Interviewer: The target is the DNA mimic protein DMP19 C-terminal domain-containing protein from unclassified Candidatus Gracilibacteria.

Target sequence: MTESETFLPKISKKELEELTDTWDYLYAILDLYFDEMDDKGDDYVWERVNDDQAVLLIYRNLSAQIGNGGFVQMIYNGYGYSVFETVFIDLLEKTGLKKTVEILKEAKKYYEKYKEKFENVDRENWDAFSNLYKECPEFETLDNKFYEVEDEEEILLKYVKENISNYVTLTD

Starting minibinder: MRERFMALLKVIIENLGAKQKARLAKLTPEERKEFEDRLEEIFEKAGGKTPRKTMNKLSDFIYEYLRKH

Modelled complex:
Amino acid sequence: MTESETFLPKISKKELEELTDTWDYLYAILDLYFDEMDDKGDDYVWERVNDDQAVLLIYRNLSAQIGNGGFVQMIYNGYGYSVFETVFIDLLEKTGLKKTVEILKEAKKYYEKYKEKFENVDRENWDAFSNLYKECPEFETLDNKFYEVEDEEEILLKYVKENISNYVTLTD
Amino acid sequence: MRERFMALLKVIIENLGAKQKARLAKLTPEERKEFEDRLEEIFEKAGGKTPRKTMNKLSDFIYEYLRKH
Repeated sequence: MTESETFLPKISKKELEELTDTWDYLYAILDLYFDEMDDKGDDYVWERVNDDQAVLLIYRNLSAQIGNGGFVQMIYNGYGYSVFETVFIDLLEKTGLKKTVEILKEAKKYYEKYKEKFENVDRENWDAFSNLYKECPEFETLDNKFYEVEDEEEILLKYVKENISNYVTLTD
Repeated sequence: MRERFMALLKVIIENLGAKQKARLAKLTPEERKEFEDRLEEIFEKAGGKTPRKTMNKLSDFIYEYLRKH
């Protein structure tokens, strides 16, 4: 028995099973975490998630950031630590997203190459933000590879369904 | 402030991933106006001293709006 309580919010099994779209299903879970973060603070929830919940949260965050502006935006917005400097990539590999993991391992090399540049960027001058795309050009190819991965959200969904008790407490 | 917002919007749109660009292209003229108006509002309200906070609010809005429309 763990001494810290994992945040396992309640959700109706019937309502969850009716959701057929991948992100509708994942967001039914994620929104419960986001609501608790809004209520009690981000740190409160992060301290009470297990590895499976953390992977889901980090994957959502990186997907949204890369989809909106690539790895440059993801790193600039502060998501580089959780993605590249934790065990996230190892856990994501265990979850089965092998193509995504391959891309992230390559991206990690360039994250490390450019980390000091991102840490020193002038955040008062957002022209400095737009210049990062030109100064860190290797990320463009990796962005395109990430966008071409089509089937790994379904792998994540399958893993979540098979391990649902790690994410929520089902009711009925 | 509007000139800076329009420059930022151009950079945001130029760097959207292919799925997000496709979703943006499917917006009706009314949805496109709402999208841009809401982004401008977020930029103005959060146009404080931390571009990271501004970018995060803009990113969250963009992702959710385009996913739902």

Designer: Every structure and binding outcome here comes from computational prediction, not measurement.

Interviewer: The first candidate carries the binder substitution N15H. What happens?

Designer: N15, in helix 1, rests against target Y133. The candidate scores level with the starting design, which remains the parent sequence. Histidine meets the same ring, so either side chain seems adequate there.

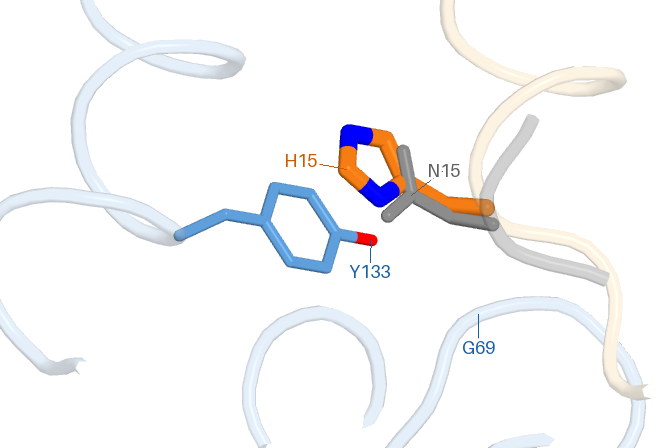
N15H near target G69 and Y133, with the old side chain gray, the new one orange and target residues blue. These views use one predicted model apiece and draw its polar contacts as dashes; a bond that most other predictions lack is treated as absent in the text.

Interviewer: What about L16K with E64Q?

Designer: Loop residue L16 lies against target N68, while E64 in helix 4 touches and hydrogen-bonds to target Y27. The pair is a predicted loss. No reliable binding arrangement emerges, so contacts cannot explain it, and neither substitution can be singled out.

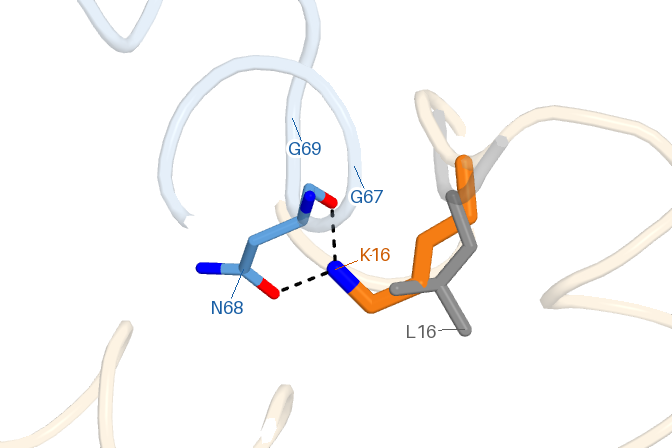
L16K beside target G67, N68 and G69.

Interviewer: And N56F?

Designer: N56, in helix 4, sits against target N77 and Y79, hydrogen-bonding to the former's backbone and to the latter. This candidate scores below the parent sequence. Its placement on the target is uncertain, but phenylalanine lacks the amide that makes those bonds, a plausible cost.

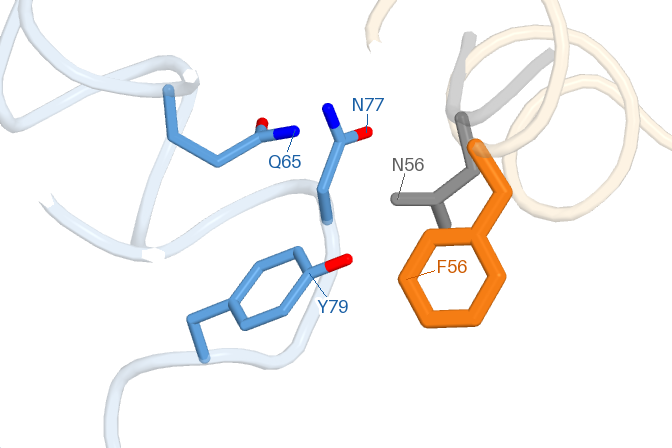
N56F with target Q65, N77 and Y79.

Interviewer: How does A18P fare?

Designer: A18, at the start of helix 2, only grazes target Y147. The substitution brings a large predicted gain and enters the parent sequence. Proline settles against that tyrosine, while binder K49 reaches target E124 and binder T50 forms a backbone-to-backbone hydrogen bond with target R123. Proline suits both aromatic surfaces and a helix's first turn, so it may improve packing while steadying the backbone.

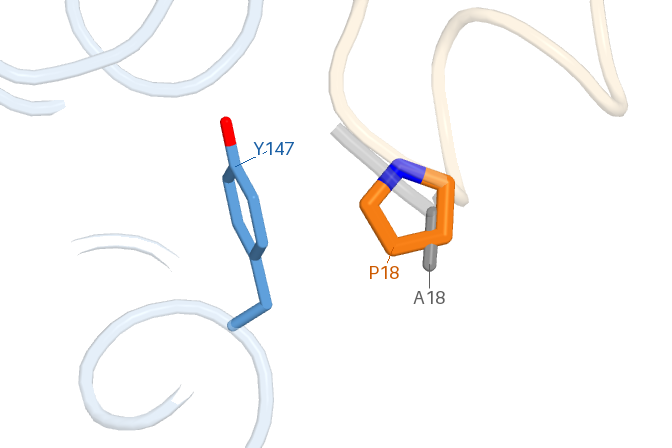
A18P beside target Y147.

Interviewer: What do T50W and S59Y do together?

Designer: Loop residue T50 hydrogen-bonds to target Y76 and R123 and touches target W126. S59, in helix 4, hydrogen-bonds to target Q65, N68 and Q73. The pair is predicted to destabilize the complex greatly. Tryptophan retains only target W126, and tyrosine keeps target N68 and Q73 but loses Q65. Binder R52 and M55 also release target Y76, though binder R67 gains a salt bridge to target D24. Bulky rings probably disrupt networks built around small hydroxyl side chains, but their separate effects are unknown.

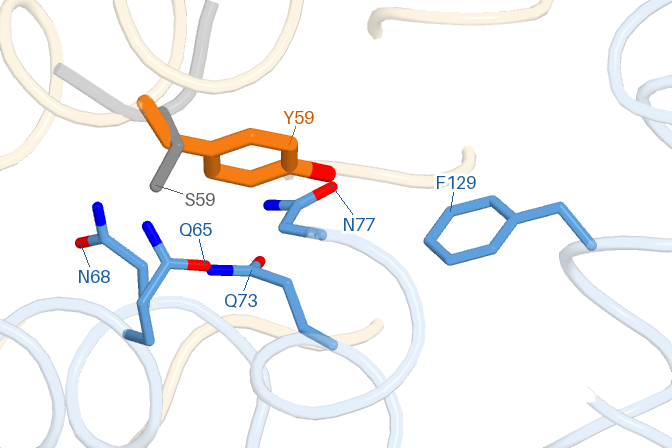
S59Y among target Q65, N68, Q73, N77 and F129.

Interviewer: What happens with E64P?

Designer: In the current parent sequence, E64 forms a salt bridge with target R60. The candidate scores far lower. Proline has no lasting target contact, and binder T50 loses backbone hydrogen bonds despite new contacts elsewhere. Besides removing the charge, proline probably distorts helix 4, where the backbone needs an amide hydrogen that it cannot supply.

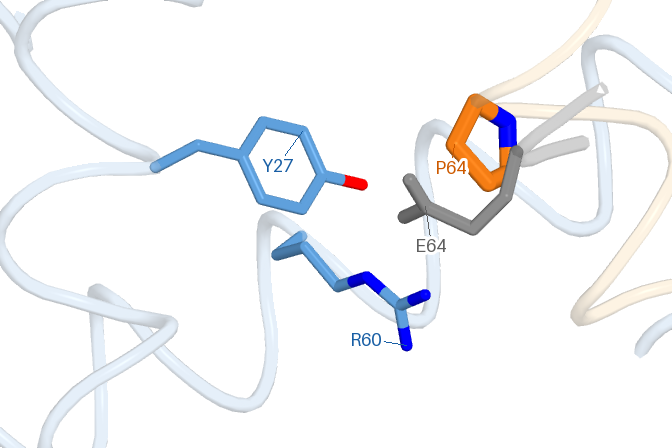
E64P with target Y27 and R60.

Interviewer: And R67P?

Designer: R67, near the end of helix 4, leans on target Y27. This is a predicted loss. That contact disappears, along with the salt bridge from binder E64 to target R60. Lost reach or a disturbed helix could be responsible.

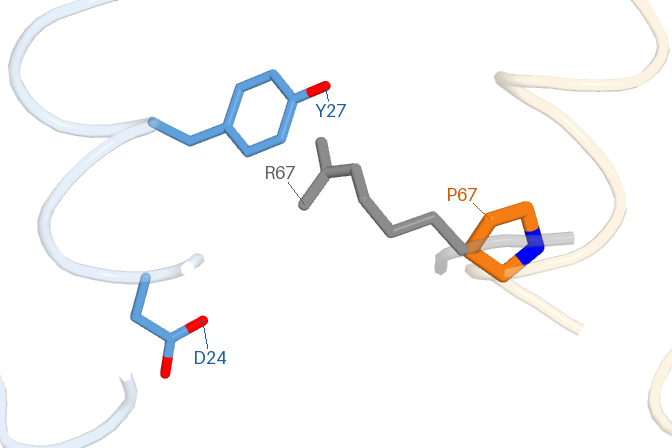
R67P near target D24 and Y27.

Interviewer: How does R67H compare?

Designer: It replaces the same arginine against target Y27, and it too scores below the parent sequence. Histidine finds no steady partner, although binder R4 now touches target W126. Since histidine is easier on a helix than proline, the missing arginine contact looks like the shared cause.

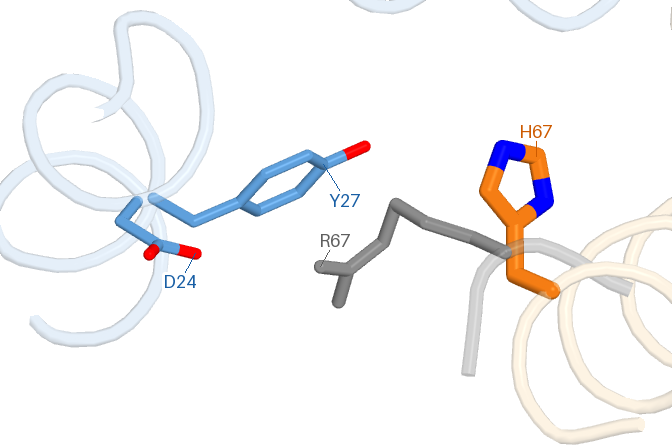
R67H near target D24 and Y27.

Interviewer: What about reversing the charge with R67E?

Designer: Exchanging the arginine on target Y27 for glutamate is predicted to destabilize the complex. Glutamate makes no persistent contact, and binder E64 again loses its bridge to target R60. All three replacements suggest that arginine's long side chain and flat tip suit the tyrosine ring.

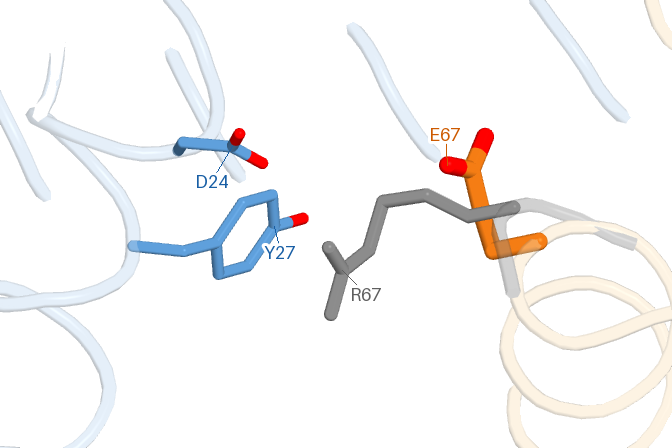
R67E near target D24 and Y27.

Interviewer: How does L16Y with D60E fare?

Designer: L16 contacts target N68, and D60 in helix 4 only brushes target R60. The result is a large predicted loss. Yet tyrosine still meets target N68, and glutamate forms a salt bridge with target R60. The contacts do not explain the drop or show which substitution causes it.

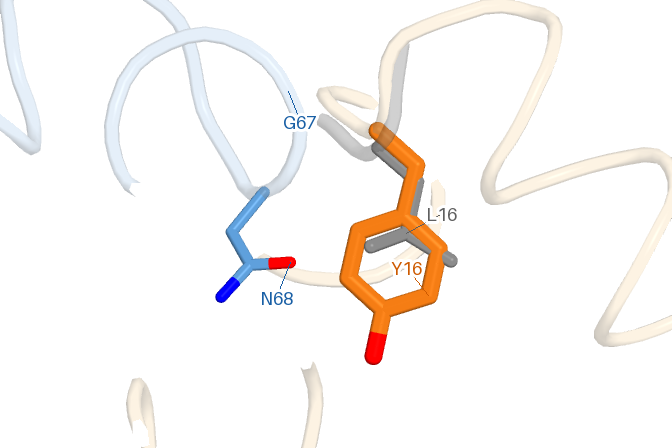
L16Y beside target G67 and N68.

Interviewer: And D60Y with R67L?

Designer: Binder D60 lightly touches target R60, and binder R67 rests on target Y27. This candidate scores far below the parent sequence. The new tyrosine spreads over target R60, N61, A64 and Y79, adding hydrogen bonds, while leucine meets target W23 and Y27. However, binder T50 loses its backbone bonds to target Y76 and R123. Fitting the new side chains may shift the binder at that loop's expense.

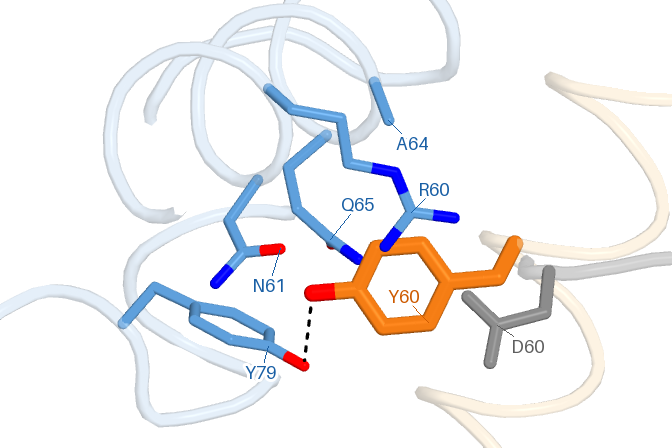
D60Y among target R60, N61, A64, Q65 and Y79.

Interviewer: What comes of N15Q with L16V?

Designer: These binder neighbors touch target Y133 and N68, respectively. Together the substitutions are predicted to destabilize the complex severely. Both contacts survive, while binder T50 loses its backbone-to-backbone bond with target R123. The contacts explain little, though valine, branched close to the backbone, might fit this loop poorly.

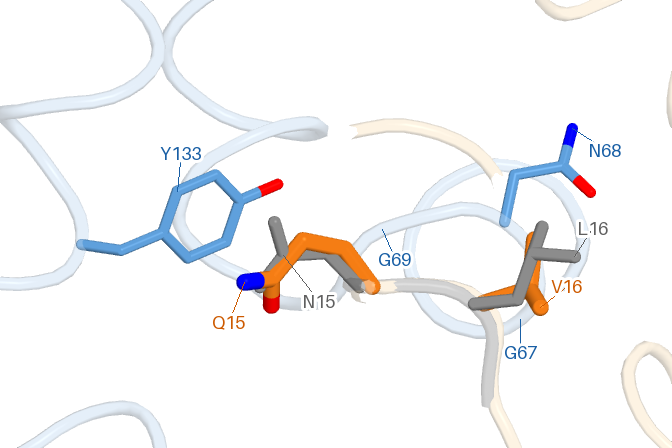
N15Q and L16V with target G67, N68, G69 and Y133.

Interviewer: What does I12L do?

Designer: I12, in helix 1, has only marginal contact with target N68. The candidate scores above the parent sequence and replaces it. Leucine merely skims target N68, Q73 and F129, so no firm new contact explains the gain. Its greater preference for helices, or a better fit within the binder, may contribute.

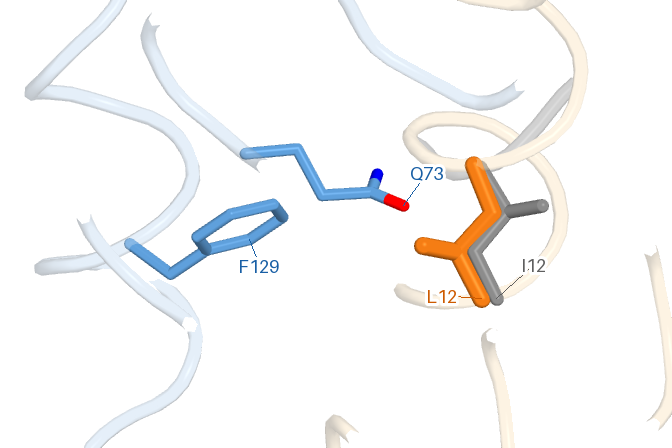
I12L near target Q73 and F129.

Interviewer: And K49Y?

Designer: Loop residue K49 now scarcely reaches target E124. The prediction is essentially unchanged, so the parent sequence keeps lysine. Tyrosine has no steady partner, and nearby contacts reshuffle: binder M55 meets target W126 as binder A7 and T50 leave it. The side chain at 49 appears to matter little.

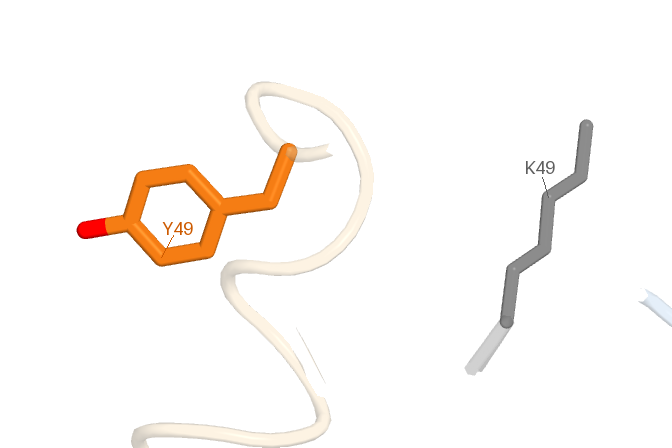
K49Y, with the old binder laid onto the new pose and no target residue close enough to draw.

Interviewer: How about R52L with R67E?

Designer: R52, in helix 4, hydrogen-bonds to the backbone of target Y76 and touches target N77 and G78, but lies near the like-charged target R123. Binder R67 contacts target Y27. The combination is a predicted loss. Leucine meets target N77 and R123, glutamate has no lasting contact, and binder E64 loses its salt bridge. R67E alone scores below an earlier parent sequence, so leucine need not be at fault.

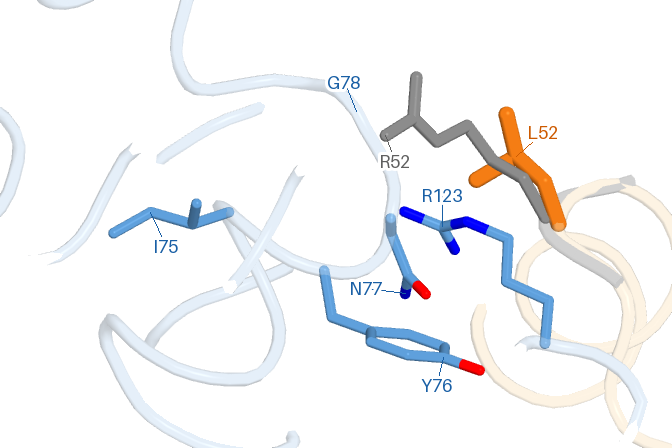
R52L with target Y76, N77, G78 and R123.

Interviewer: What happens with V11I and R52I?

Designer: V11, in helix 1, touches target S130, while binder R52 bonds to target Y76 close to the positive target R123. This pair is predicted to stabilize the complex, and both substitutions are kept. Binder I11 spans target W126, F129 and S130, and binder I52 lies against target R123. Binder R4 and F43 also reach target W126, and binder L12 reaches target F129, although hydrogen bonds to target Y76 are lost. Fuller nonpolar packing and relief of charge repulsion could both help, but neither substitution is assessed alone.

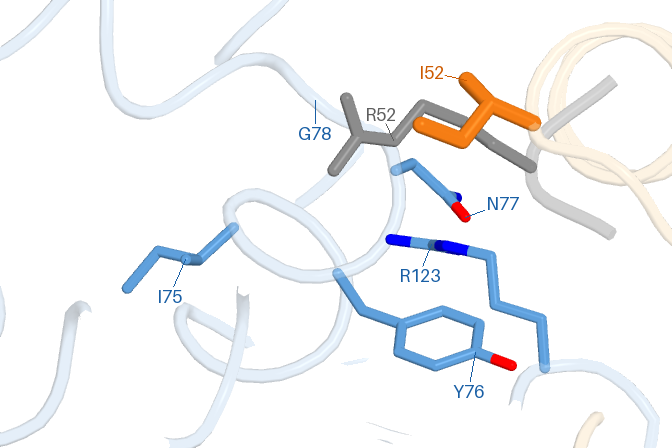
R52I with target Y76, N77, G78 and R123.

Interviewer: Which candidate is best overall?

Designer: That last one, carrying V11I, I12L, A18P and R52I. It scores far above the starting design, and its interface is predicted with confidence.

Final sequence: MRERFMALLKILIENLGPKQKARLAKLTPEERKEFEDRLEEIFEKAGGKTPIKTMNKLSDFIYEYLRKH

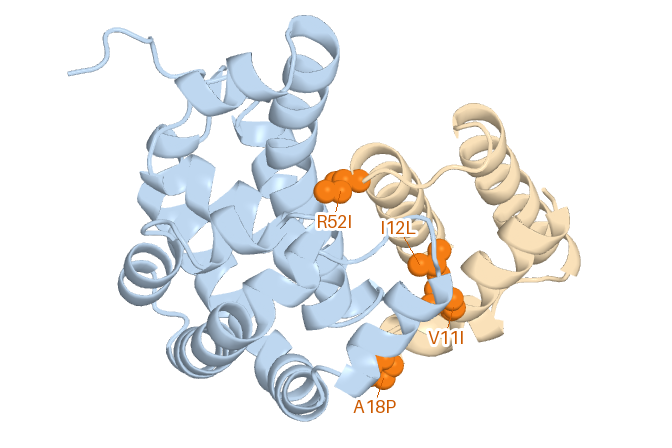
The whole final complex, with the target pale blue, the binder pale orange and the side chains of V11I, I12L, A18P and R52I as orange spheres.

Interviewer: What does this target want from a binder?

Designer: The predictions favor nonpolar packing around target W126 and F129, supplied by binder L8, I11, L12, F43 and M55. They also favor proline at binder position 18, against target Y147. Beside target R123, the best candidate has an uncharged isoleucine at binder position 52, though its support comes only in combination with V11I.

The polar surface appears to prefer compact hydrogen-bonding side chains: binder T50 at the backbone of target R123, binder N56 at target N77 and Y79, and binder S59 at target Q65 and N68. Binder L16, G17 and Q20 hold target G67 and N68. Along helix 4, the predictions favor acidic D60 and E64 facing target R60, with binder Y63 and R67 against target Y27.

They tolerate histidine at binder position 15 and tyrosine at 49. They disfavor proline at 64 or 67, giving up R67, and the candidates that replace L16 or put bulky aromatic rings at 50, 56, 59 or 60, although much of that evidence comes from paired substitutions. Extra local contacts do not guarantee a predicted gain, especially when backbone hydrogen bonds elsewhere are lost.